# Shaping a minibinder for a PD(D/E)XK endonuclease domain

The target is a PD(D/E)XK endonuclease domain-containing protein from Acidobacteriota.

Target sequence: MTNEGRDIKNHKKRGEWAELQFMARAAEHGLNVARPWGDSQRYDVGIEYKGRLLRVQVKCTIHKHPDGLAYVSTTRGHNGCGHYTRAQIDFLAVYIAPEDIWYIFPSSVSTTLQWSVYLRPHWKGHKYERYREAWHLLRGKKRRARDASAP

Starting binder: GLSKSQKKLLKELRKILEEMVELIKKGKKISLKTKPFKEYERVLKKIKDPDIKERLEVLGGYFLHLAEVYKDRKLRVKLGRKAVREVFKSILS

Predicted starting complex, target first:
Amino acid sequence: MTNEGRDIKNHKKRGEWAELQFMARAAEHGLNVARPWGDSQRYDVGIEYKGRLLRVQVKCTIHKHPDGLAYVSTTRGHNGCGHYTRAQIDFLAVYIAPEDIWYIFPSSVSTTLQWSVYLRPHWKGHKYERYREAWHLLRGKKRRARDASAP
Amino acid sequence: GLSKSQKKLLKELRKILEEMVELIKKGKKISLKTKPFKEYERVLKKIKDPDIKERLEVLGGYFLHLAEVYKDRKLRVKLGRKAVREVFKSILS
């Protein structure tokens, strides 16, 4: 099955598209979205909730691991030069475009991802499963609500 | 872009990746501290085309994850060789 919006091959356009997707999804989750002014900032999107502004870096991957089950996303900074520090961002959001799945990493975790991250979205035992669709972390919660279906 | 200098860098990067396959074949794992991986990173910084650079960064990541995900040495060698072959065919075609 082909998803034309999720099959963008140009690196720059794919990054821009993923930022739009992140902002839309964050808004659906009740988060206020903001863009940093200018081009000197190290993060892509600001997330505001109840007076707290969080700095989010967005990454997108279309790159399937040779095993056919997982995806690999780079976690390096712009042009592959260095790693993001906890002083520069609060969260790293990684989009698996072909699957339409987000991983939301707090900076305490993302700073341990030194080149790339291996993501297995269809295995509940995956090392990073707790960060899969973890939008609640952007509201300062450690536990998920019991799914969107819970009253 | 296919400038002569960039083509030379691509050939160098492929040679380094094949050296990493040989380490895997000998039972060694690839990490950020592995000499061929450090050299891969240093040479990769010289690639100017951002799409090619991204694909080669992802390929480096594949090598880092092979030992983490797969215990079977022969499978790791096979997958590493396949990934190198496919990426370079795509870049050079």

Every structure and binding outcome here comes from computation, not experiment.

## The central helix and its neighbours

Step 1. The binder's His65 rests against target Val72, Val117 and Tyr118 and hydrogen-bonds to Ser116. What does changing histidine 65 to phenylalanine do to the interaction?

Result: It greatly loosens the predicted interaction. No reliable bound arrangement emerges, perhaps because the larger ring fits poorly and cannot hydrogen-bond. The starting design stays.

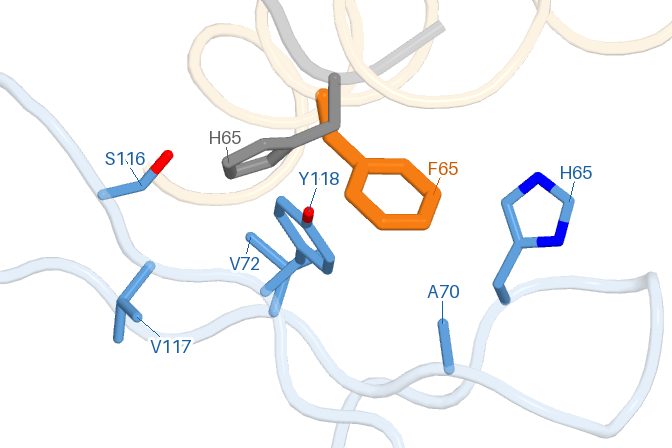
Histidine 65 to phenylalanine near target Val72, Ser116 and Tyr118, with the old side chain gray, the new orange and target residues blue. Dashes in these pictures mark polar contacts in a single prediction; the discussion ignores those that don't recur across predictions.

Step 2. Binder Asp51 hydrogen-bonds to the backbone of target His11. Binder Tyr62 does likewise with target Lys64 and lies against Lys64, His65, Pro66 and Val72. Would aspartate 51 to tyrosine, with tyrosine 62 to phenylalanine, be a setback?

Result: No, predicted binding improves, and both substitutions carry forward. Tyr51 meets target Lys9, while Phe62 keeps the old ring's packing. The hydroxyl at 62 seems dispensable, though neither substitution can be credited alone.

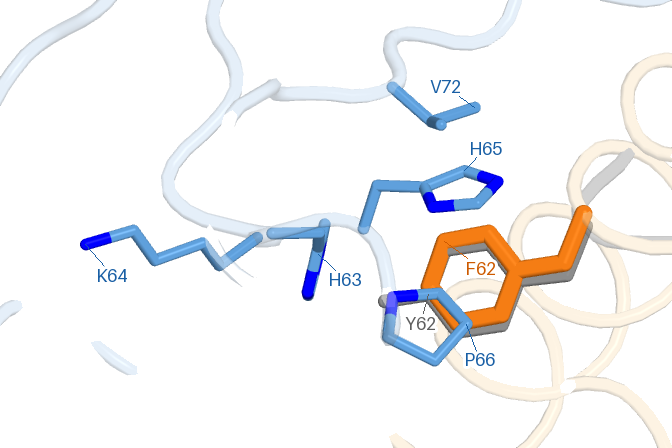
Tyrosine 62 to phenylalanine beside target Lys64, His65, Pro66 and Val72.

Step 3. Binder Leu44 touches target Trp115, and binder Leu79 touches target Pro66 and Asp67. Weaker or stronger: the binder with leucine 44 to glutamate and leucine 79 to isoleucine?

Result: Weaker, by prediction, so neither is kept. Glu44 trades target Trp115 for a salt bridge to Arg76, and Ile79 reaches only target Pro66. The charge pair apparently fails to repay the lost packing.

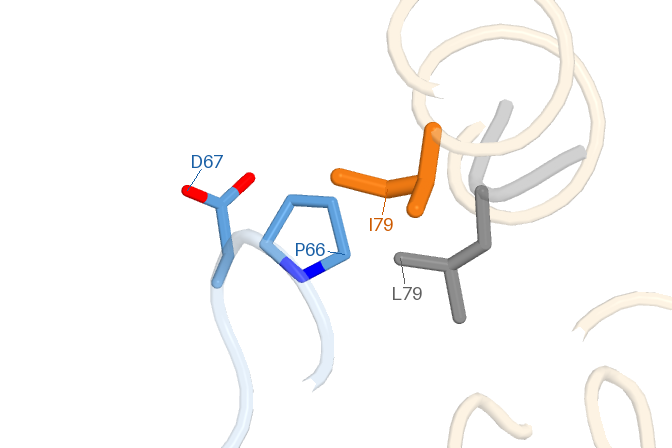
Leucine 79 to isoleucine beside target Pro66 and Asp67.

Step 4. Binder Glu54 contacts target His11 and His63 and pairs with Arg14. Binder Leu44 and His65 meet target Trp115 and the Ser116 region, respectively. What would you expect from leucine 44 to valine, glutamate 54 to glutamine and histidine 65 to phenylalanine?

Result: Much weaker modelled binding. The binder docks differently, with Gln54 at target Tyr43, Arg55 and Gln88, Phe65 at target Ala34 and Arg35, and Val44 without a steady partner. Phe65, already harmful alone, may be cause enough.

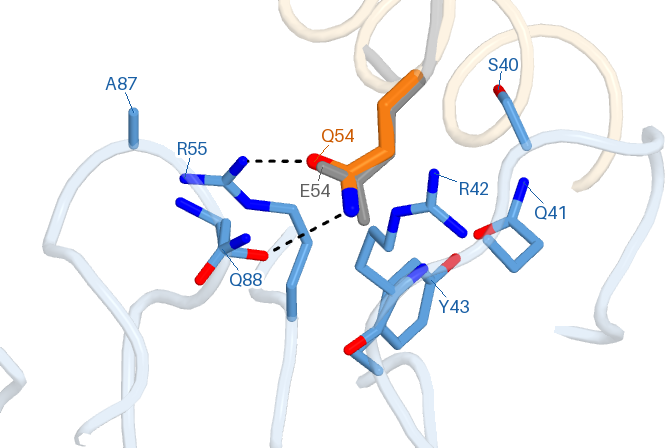
Glutamate 54 to glutamine near target Tyr43, Arg55 and Gln88, with the old binder laid onto the new pose.

Step 5. Binder Val58 sits against target His63 and Val72, and binder Leu44 against target Trp115. What do leucine 44 to arginine and valine 58 to alanine do to the interaction?

Result: They loosen it sharply in the prediction. Arg44 and binder Lys45 lie near target Arg76, and binder residues 58, 62 and 65 all lose target Val72. Charge repulsion and thinner packing probably both contribute.

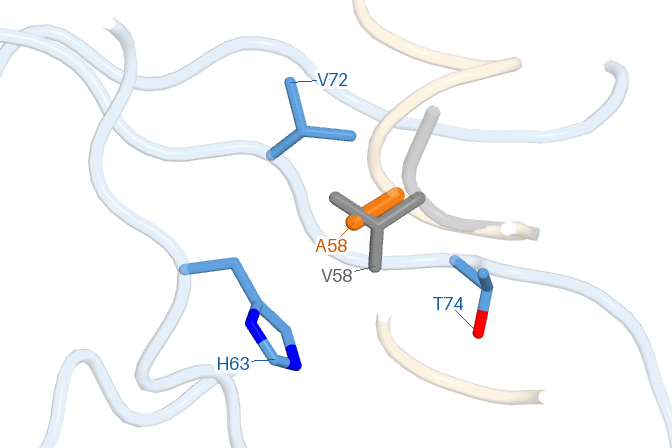
Valine 58 to alanine beside target His63, Val72 and Thr74.

Step 6. Binder Leu64 leans on target Trp115, while binder Tyr70 hydrogen-bonds to target Asp67. Would leucine 64 to phenylalanine and tyrosine 70 to leucine set the binder back?

Result: Yes, predicted binding worsens greatly. Phe64 only grazes target Gln114, Leu70 has no lasting contact, and binder Leu44 and Glu57 stop packing against target Trp115. The bulkier ring may disturb that cluster, and leucine cannot replace tyrosine's hydrogen bond.

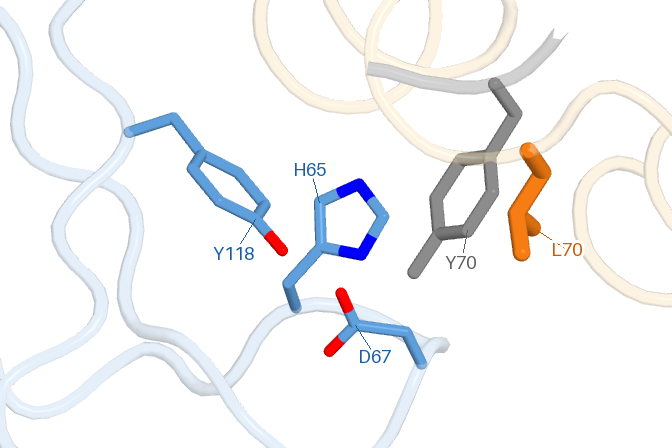
Tyrosine 70 to leucine near target His65, Asp67 and Tyr118.

Step 7. Binder Val58 and Phe62 together cover target His63 through Pro66 and Val72, and binder Glu68 forms a salt bridge with target Lys127. Is binding weaker or stronger with valine 58 to alanine, phenylalanine 62 to tryptophan and glutamate 68 to proline?

Result: Far weaker, as computed, with no dependable pose to inspect. Proline may disrupt the helix, and the resized side chains may fit badly, but these effects cannot be separated.

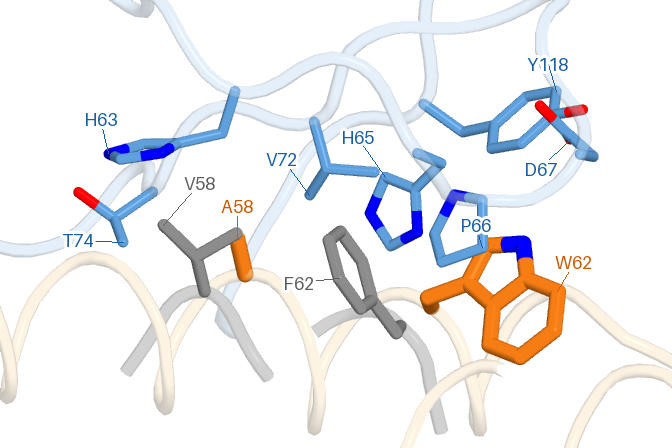
Phenylalanine 62 to tryptophan and valine 58 to alanine near target His63, Pro66 and Val72.

## Around the rim

Step 8. Binder Ser90 has no consistent contact with the target. What, if anything, would you expect serine 90 to glutamate to do?

Result: It weakens predicted binding. Glu90 also lacks a partner, yet elsewhere the binder loses contacts with target Val72, Asp67 and Pro66 and gains others with His11 and His65. No direct contact explains this.

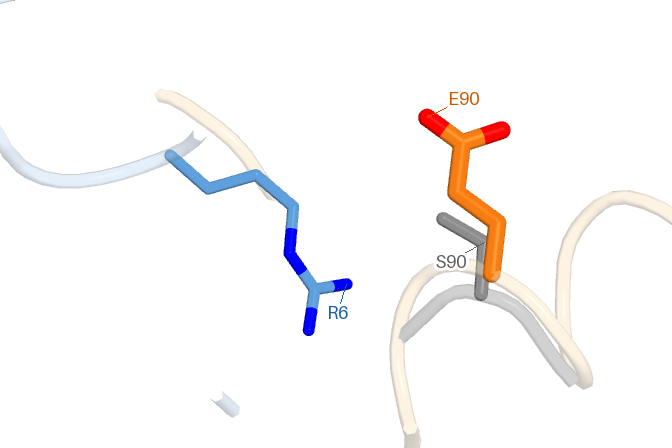
Serine 90 to glutamate, shown with target Arg6.

Step 9. Binder Val69 rests on target Tyr118. What does valine 69 to tyrosine do to the interaction?

Result: It loosens the modelled interaction greatly. Tyr69 still meets Tyr118, but binder Phe62 and His65 leave target Val72, and binder Glu57 loses its packing on target Trp115. In these surroundings, the large ring may push the helix out of place.

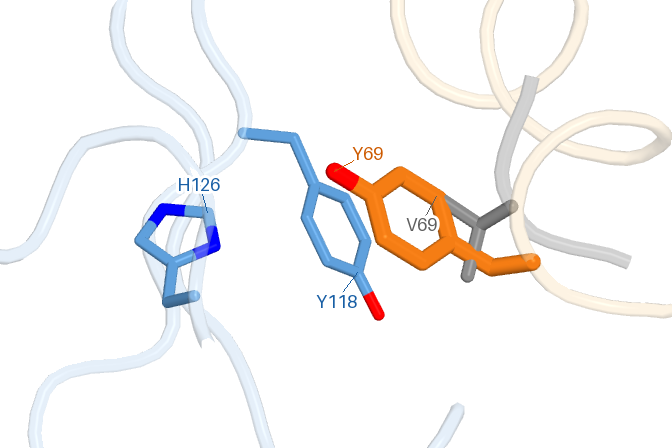
Valine 69 to tyrosine near target Tyr118 and His126.

Step 10. Leu32, in a binder loop, touches target Gln114 and Trp115. Would leucine 32 to isoleucine be a move backward?

Result: No, predicted binding more or less stands still. Ile32 keeps only Gln114, suggesting some tolerance here. The best design so far remains that of step 2.

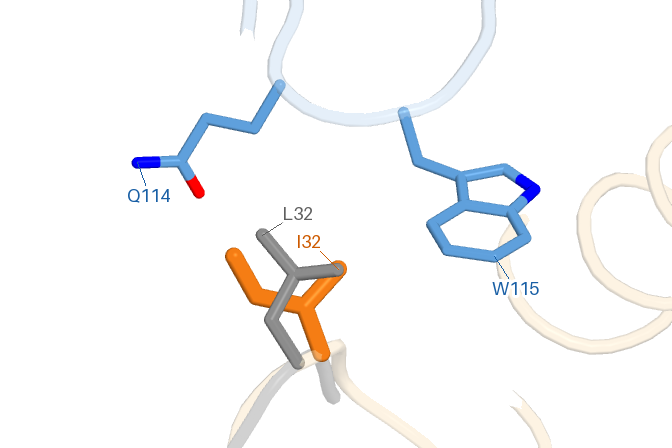
Leucine 32 to isoleucine beside target Gln114 and Trp115.

## The target loop from His63 to Asp67

Step 11. Binder Arg55 touches and hydrogen-bonds to target His63, binder Glu68 pairs with target Lys127, and binder Leu79 covers target Pro66 and Asp67. Weaker or stronger: arginine 55 to methionine, glutamate 68 to proline and leucine 79 to glutamine?

Result: Much weaker, in the prediction. Met55 and Gln79 merely brush target His63 and Pro66, Pro68 loses the salt bridge, and binder Tyr70 loses its hydrogen bond to target Asp67. Proline in the helix is again a suspect, though never tested alone.

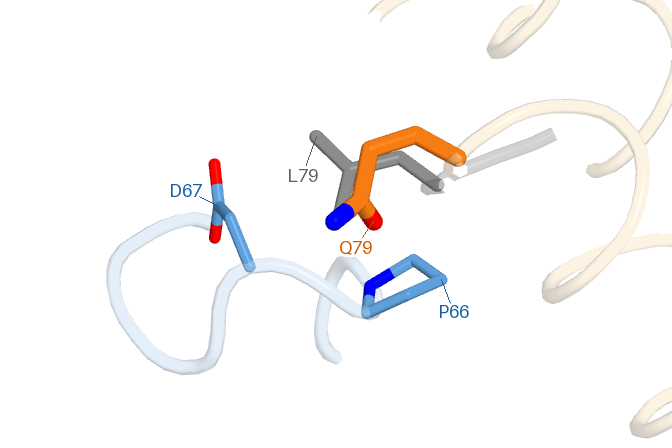
Leucine 79 to glutamine beside target Pro66 and Asp67.

Step 12. Binder Arg55 still holds its hydrogen bond to target His63. What would you expect from arginine 55 to leucine alone?

Result: Stronger predicted binding, making this the best design so far. Leu55 hardly reaches His63, so the contacts do not explain the gain. Removing a positive charge near a target surface rich in basic residues may help.

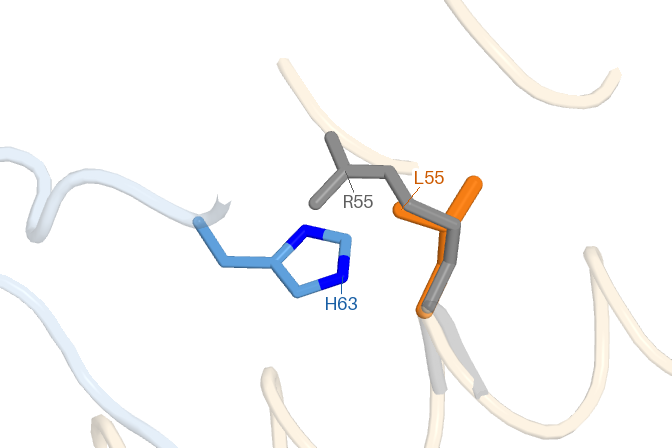
Arginine 55 to leucine beside target His63.

## The Trp115 and Tyr118 surface

Step 13. Binder Leu32 contacts target Gln114 and Trp115, and binder Val69 contacts target Tyr118. What do leucine 32 to isoleucine and valine 69 to tyrosine do together?

Result: They greatly loosen the computed interaction and are dropped. Ile32 keeps only Gln114 and Tyr69 keeps Tyr118, while binder His65 again leaves target Val72. Steps 9 and 10 point to the tyrosine as the likelier cause.

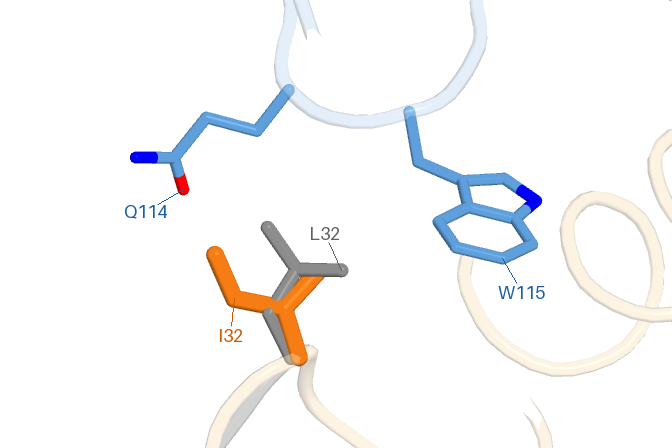
Leucine 32 to isoleucine, shown with target Gln114 and Trp115.

Step 14. Binder Lys82 and Ala83 both touch target Pro66, the lysine also hydrogen-bonding to its backbone, while binder Leu32 meets target Gln114 and Trp115. Would leucine 32 to methionine, lysine 82 to arginine and alanine 83 to isoleucine be a setback?

Result: Yes, predicted binding is far worse, and no trustworthy complex emerges. Larger side chains might crowd Pro66, but there are no contacts to confirm it.

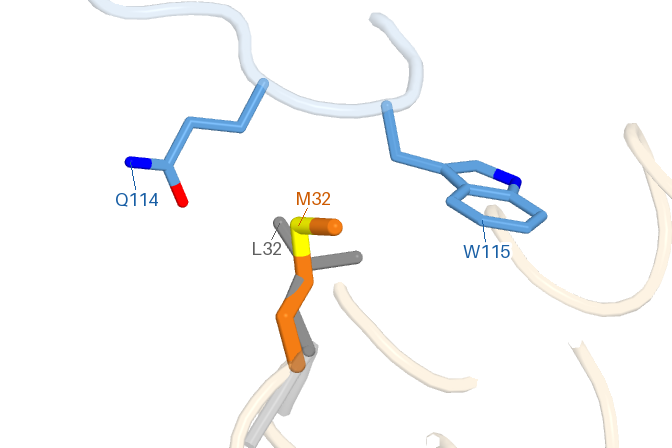
Leucine 32 to methionine near target Gln114 and Trp115.

Step 15. Binder Lys46 has no steady target partner. Binder His65 hydrogen-bonds to target Ser116 and touches Val72, Val117 and Tyr118, sharing Tyr118 with binder Val69. Weaker or stronger: lysine 46 to arginine, histidine 65 to alanine and valine 69 to tyrosine?

Result: Stronger, by prediction, and all three are kept. Ala65 touches target Tyr118, Tyr69 spans target Tyr118 and His126, and binder Phe62 gains a backbone hydrogen bond to target His65. Arg46 stays without a partner. Since Tyr69 fares badly twice alongside binder His65, alanine plausibly lets the helix settle and accommodate the ring, although no substitution's share is isolated.

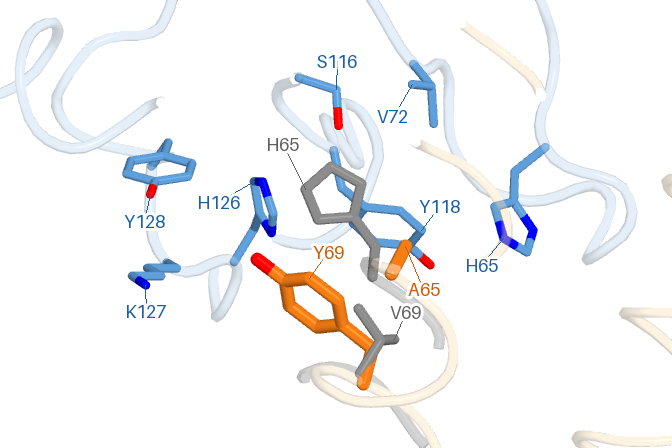
Histidine 65 to alanine and valine 69 to tyrosine near target Ser116, Tyr118 and His126.

## The whole interface

The design from step 15 is the best overall, with far better predicted binding than the start. It carries Arg46, Tyr51, Leu55, Phe62, Ala65 and Tyr69.

Final binder: GLSKSQKKLLKELRKILEEMVELIKKGKKISLKTKPFKEYERVLKRIKDPYIKELLEVLGGFFLALAEYYKDRKLRVKLGRKAVREVFKSILS

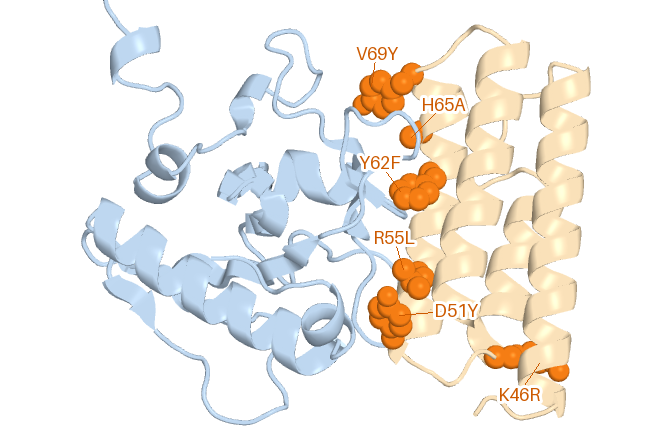
The final complex, with the target pale blue, the binder pale orange and side chains that differ from the start as orange spheres.

What does this target want? The predictions favor hydrophobic binder side chains at 32, 37, 44 and 64 around target Trp115. They favor binder Val58 and Phe62 over target Val72, binder Leu79, Lys82 and Ala83 against target Pro66, and binder Tyr70 bonded to target Asp67. Binder glutamates complement the target's positive charges: 41 and 57 with Arg76, 54 with Arg14, and 68 with Lys127.

On the binder, they also prefer leucine to arginine at 55, accept tyrosine at 51, and favor tyrosine at 69 only in the combination that includes alanine at 65. They disfavor phenylalanine at 65 and glutamate at 90. Less certainly, because these come only in combinations, they argue against a charge at 44, alanine at 58, extra bulk at 64 and proline at 68.